# Interface edits in a minibinder against UPF0235 protein X474_01765

The target is the bacterial UPF0235 protein X474_01765.

Target sequence: MLELKPSADGVSFAVKVTPRASKDSLNGVVEGVLKIRLNAPPVDGAANKALVRFLAKTLNTSKSRVKIISGEKSRQKRIKVSGITPEEVKKGLGV

Starting binder sequence: SNEEEQEEEDAELAKILVQLVMAPDKDEEWVIKWVEKQLKDVKIKNLYAMHARLAKLLAEVEKDKSEKGRRRANMARRIMGAIEKEIARKKAQQ

All structures and binding outcomes are computational predictions; none is measured experimentally.

## Design 1: E9→D

The binder edit E9→D leaves predicted binding essentially unchanged from the starting sequence, which remains the reference, meaning the best design so far. In the binder's first helix, both glutamate and the shorter aspartate form a salt bridge with target K63, suggesting that either length can place the charge.

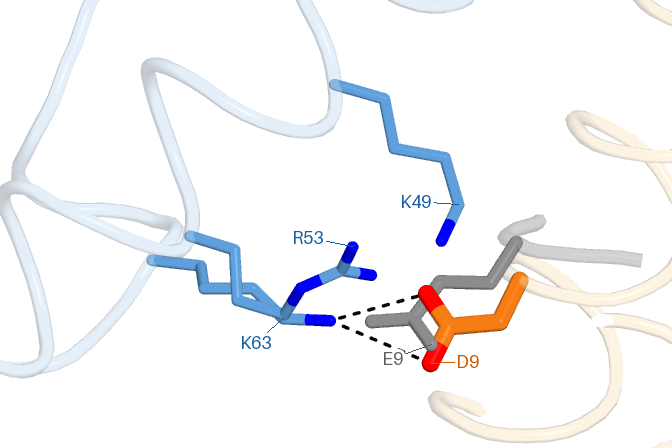
E9→D near target K49, R53 and K63, with the old side chain gray, the new one orange and target residues blue. In every panel, a dashed line is a polar contact in that particular model; the text follows the consensus of the predictions, so the two can differ.

## Design 2: E5→S

E5→S is also about neutral in the prediction and is not adopted. Near the start of the first helix, E5 forms a salt bridge with target K63, whereas serine has no lasting target contact. Elsewhere, binder D25 gains packing against target P42. The lost bridge appears dispensable, perhaps because binder E9 also pairs with that lysine.

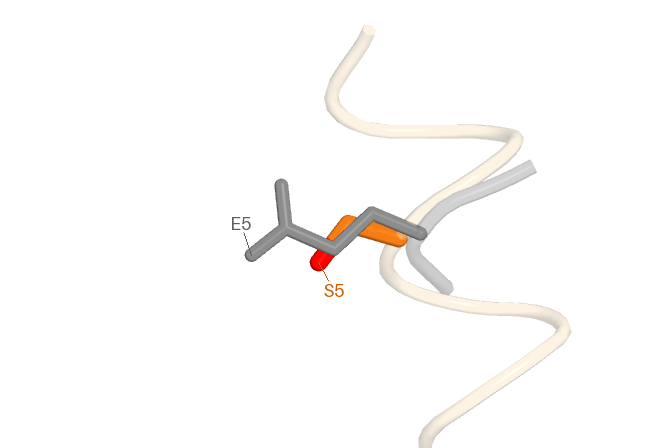
E5→S, with the old binder superposed on the new pose and no target residue near enough to show.

## Design 3: Q19→E

Q19→E gives a predicted gain and enters the reference. The first-helix glutamine only grazes target V43 and G45, while glutamate packs against V43 and hydrogen-bonds to the G45 backbone. Binder D25 also gains packing against target P42. A carboxylate is a good acceptor for a backbone NH, which plausibly explains the benefit.

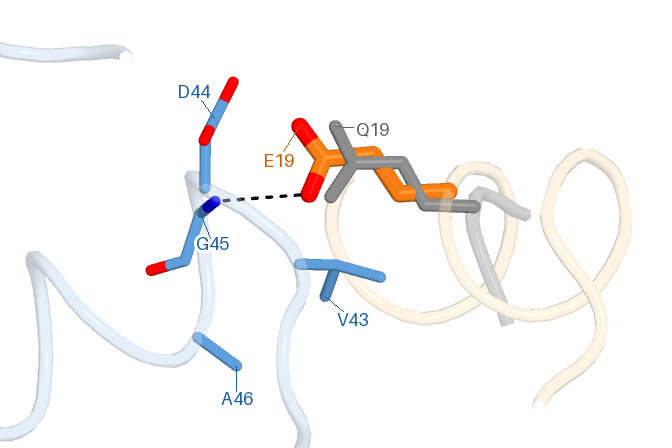
Q19→E beside target V43, D44, G45 and A46.

## Design 4: L20→F

A large predicted loss follows L20→F, and the reference stands. Leucine projects from the first helix onto target P41 and V43, a nonpolar stretch of loop. With phenylalanine, the binder cannot be placed reliably, so its new contacts are unknown. The rigid aromatic ring may be too bulky for this site.

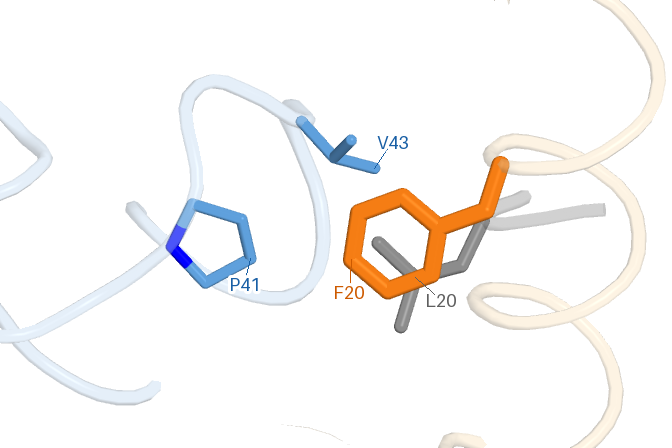
L20→F with target P41 and V43.

## Design 5: L20→A and D25→K

Together, L20→A and D25→K produce a large predicted loss, and neither is kept. In the reference, L20 rests on target P41 and V43, while binder loop residue D25 pairs with target R20 and lies against P42. The edited binder has no dependable pose. Alanine could leave a gap and lysine could repel the arginine, but their effects cannot be separated.

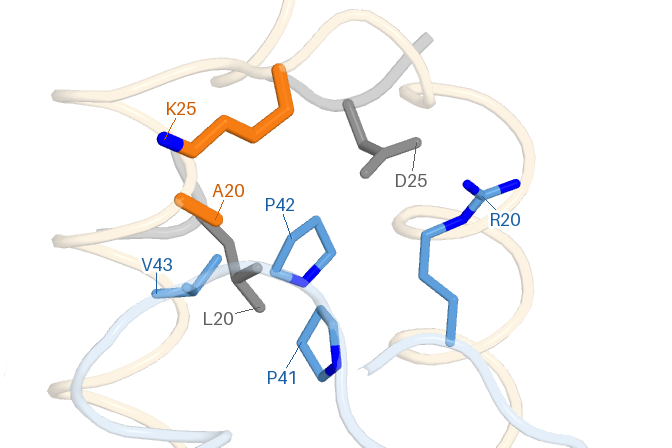
L20→A and D25→K with target R20, P41, P42 and V43.

## Design 6: I16→L and L20→Q

Combining I16→L with L20→Q brings a large predicted loss, leaving the reference unchanged. Binder I16 covers target G45, A46 and K49, one helical turn from the L20 contact with target P41 and V43. The new binding geometry is uncertain. Altered branching, a polar amide against a nonpolar surface, or both could be responsible.

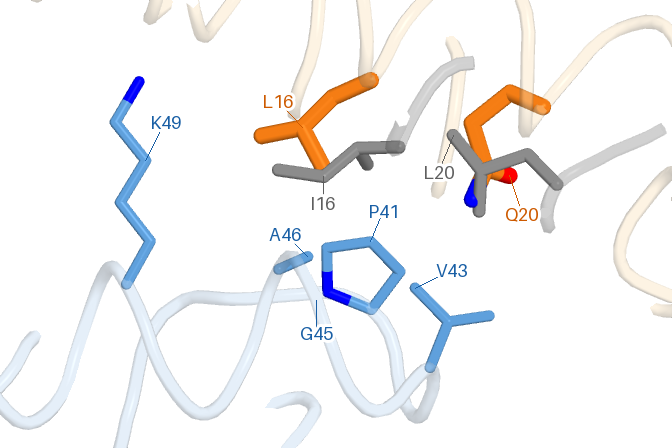
I16→L and L20→Q with target P41, V43, G45, A46 and K49.

## Design 7: E9→A and L20→F

The design carrying E9→A and L20→F shows a large predicted loss and is set aside. Alanine cannot make the salt bridges that E9 forms with target K49 and K63 in the current reference, and no reliable pose emerges. Because L20→F alone already causes a large loss, this says little about the need for charge at position 9.

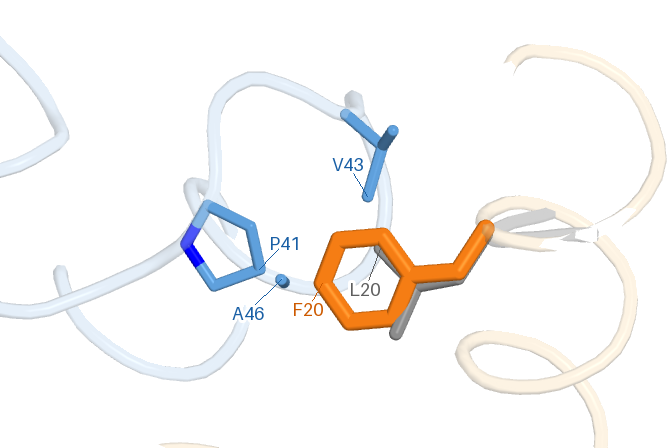
L20→F near target P41, V43 and A46, with the variant superposed on the earlier design's pose.

## Design 8: E19→G and L20→Q

For E19→G with L20→Q, the prediction is again a large loss, and both edits are dropped. Glycine removes the side chain that engages target V43 and G45 and may destabilize the helix, while glutamine makes the neighbouring position polar. The complex is too uncertain to reveal new contacts, and neither edit's share is isolated.

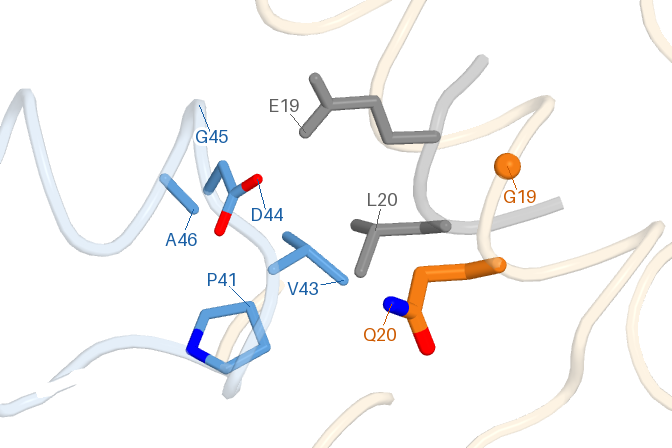
E19→G and L20→Q with target P41, V43, D44, G45 and A46.

## Design 9: L20→I and D41→E

L20→I and D41→E yield a predicted gain, and both join the reference. Isoleucine keeps the packing against target P41 but not V43. Binder position 41, in the second helix, has no persistent target contact before or after, and binder D27 loses a salt bridge to target R20. These contacts do not explain the gain, and neither edit can be credited alone. Position 20 does appear to accept another aliphatic side chain of leucine's size.

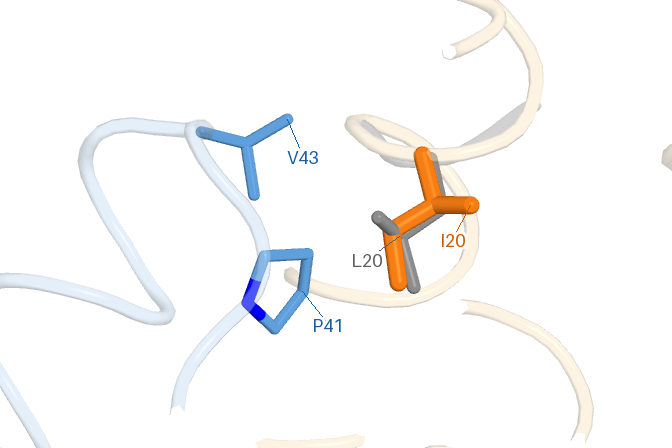
L20→I beside target P41 and V43.

## Design 10: A23→P and D27→E

The binder loop edits A23→P and D27→E lead to a predicted loss and are not retained. Position 23 only brushes target V43 with either residue, while E27 packs against target R20, which D27 hardly reaches in the reference. That added contact does not account for a loss; proline may constrain the loop unfavorably, but it is not tested alone.

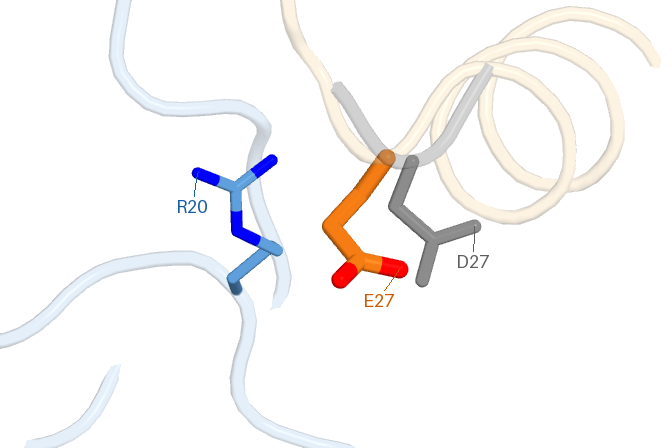
D27→E beside target R20.

## Design 11: W34→F

W34→F causes a large predicted loss, so the reference keeps tryptophan. From the second helix, W34 hydrogen-bonds to the backbone of target N39 and packs against N39, A40, P41 and A46. Phenylalanine reaches only A40 and P41. Its smaller ring and lack of an indole NH probably both contribute.

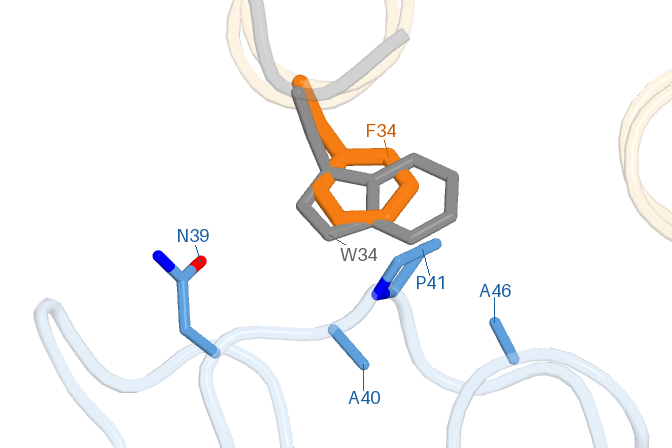
W34→F with target N39, A40, P41 and A46.

## Design 12: I16→L

On its own, I16→L results in a large predicted loss and is discarded. Leucine still meets target G45 and A46 but gives up K49. Binder E19 also loses its packing against target V43, as does binder W34 against target A46. Since leucine and isoleucine are isomers, branching seems to matter, possibly by setting how the neighbouring side chains sit on the target.

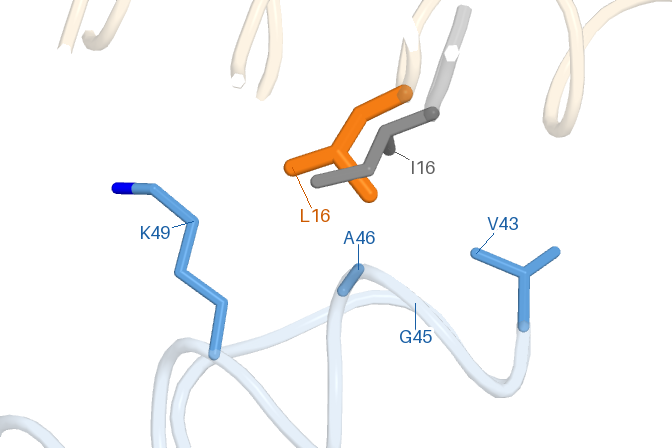
I16→L with target V43, G45, A46 and K49.

## Design 13: E19→M

With E19→M, the outcome is a predicted loss, and glutamate stays. Methionine makes only marginal contact with target G45, losing the backbone hydrogen bond there and the packing against V43. Taken with the glutamine comparison, this suggests that the site prefers a carboxylate to a neutral side chain of similar length.

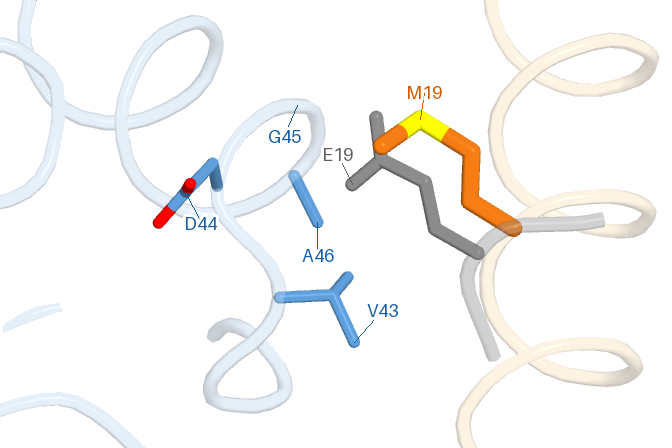
E19→M near target V43, D44, G45 and A46.

## Design 14: A23→Y and W34→F

Pairing A23→Y with W34→F gives a large predicted loss, and the reference holds. Despite its size, tyrosine only skims target V43, as alanine does. F34 again retains target A40 and P41 while losing N39 and A46. W34→F alone suffices for a large loss, and tyrosine offers no evident rescue.

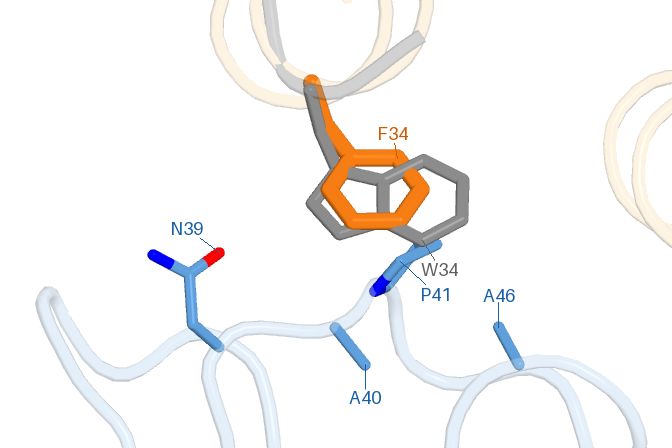
W34→F beside target N39, A40, P41 and A46.

## Design 15: E12→Y and D25→N

E12→Y and D25→N amount to a predicted loss, so neither carries forward. In the first helix, Y12 preserves packing against target K49 and adds a hydrogen bond to the G45 backbone. Neutral N25 loses the salt bridge to target R20 and most contact with P42, although binder D27 now packs and pairs with R20. The new interactions may not offset those lost, but either edit could be responsible.

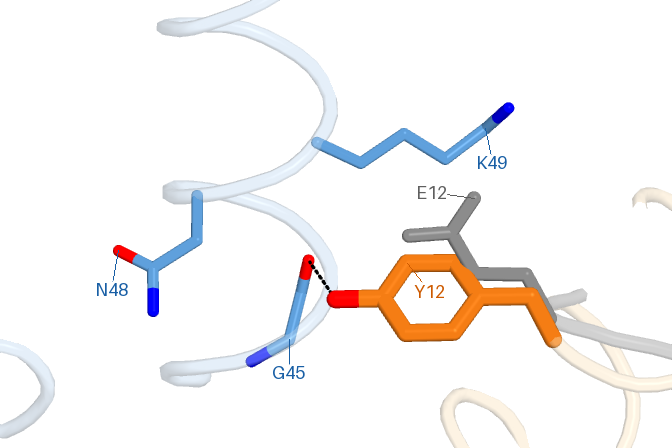
E12→Y with target G45, N48 and K49.

## Design 16: E9→D, K15→L and K26→L

A predicted gain accompanies E9→D, K15→L and K26→L, and all three enter the reference. D9 maintains the salt bridges to target K49 and K63, and first-helix position 15 has no stable target contact with either residue. In the binder loop, L26 settles against target P42 and V43, whereas K26 has no sustained contact. The salt bridge to target R20 passes from binder D25 to D27. The added nonpolar packing is a plausible source of the gain, although no design isolates it.

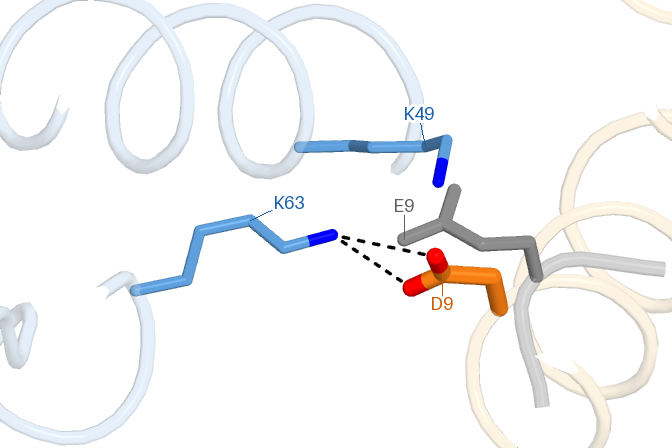
E9→D with target K49 and K63.

## Final design and target preferences

Design 16 is the best overall, with a large predicted gain over the start and a confidently modelled interface. It carries E9→D, K15→L, Q19→E, L20→I, K26→L and D41→E.

Final binder sequence: SNEEEQEEDDAELALILVEIVMAPDLDEEWVIKWVEKQLKEVKIKNLYAMHARLAKLLAEVEKDKSEKGRRRANMARRIMGAIEKEIARKKAQQ

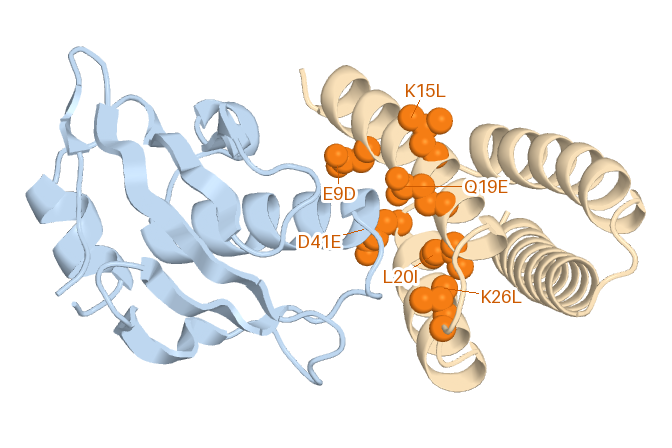
The final complex, with the target pale blue, the binder pale orange and side chains that differ from the start as orange spheres.

The predictions favor a closely fitted nonpolar surface over the target's N39–V43 loop and the adjoining helix. Binder I16 fits target G45, A46 and K49, and a medium-sized aliphatic residue at position 20 covers target P41. Binder W34 supplies broad packing and a hydrogen bond to the target N39 backbone. Binder W30, never edited, lies across target R20 and N39–P41, while L26 extends the surface onto target P42 and V43.

Around this core, the favored design places acidic side chains: E19 at the target G45 backbone, aspartate or glutamate at position 9 facing target K49 and K63, E12 beside target K49, and a loop aspartate facing target R20. The clearest things to avoid are leucine at binder position 16, phenylalanine at 20 or 34, and loss of the carboxylate at 19. Alanine and glutamine at position 20 also look unfavorable, though that prediction rests only on combined edits.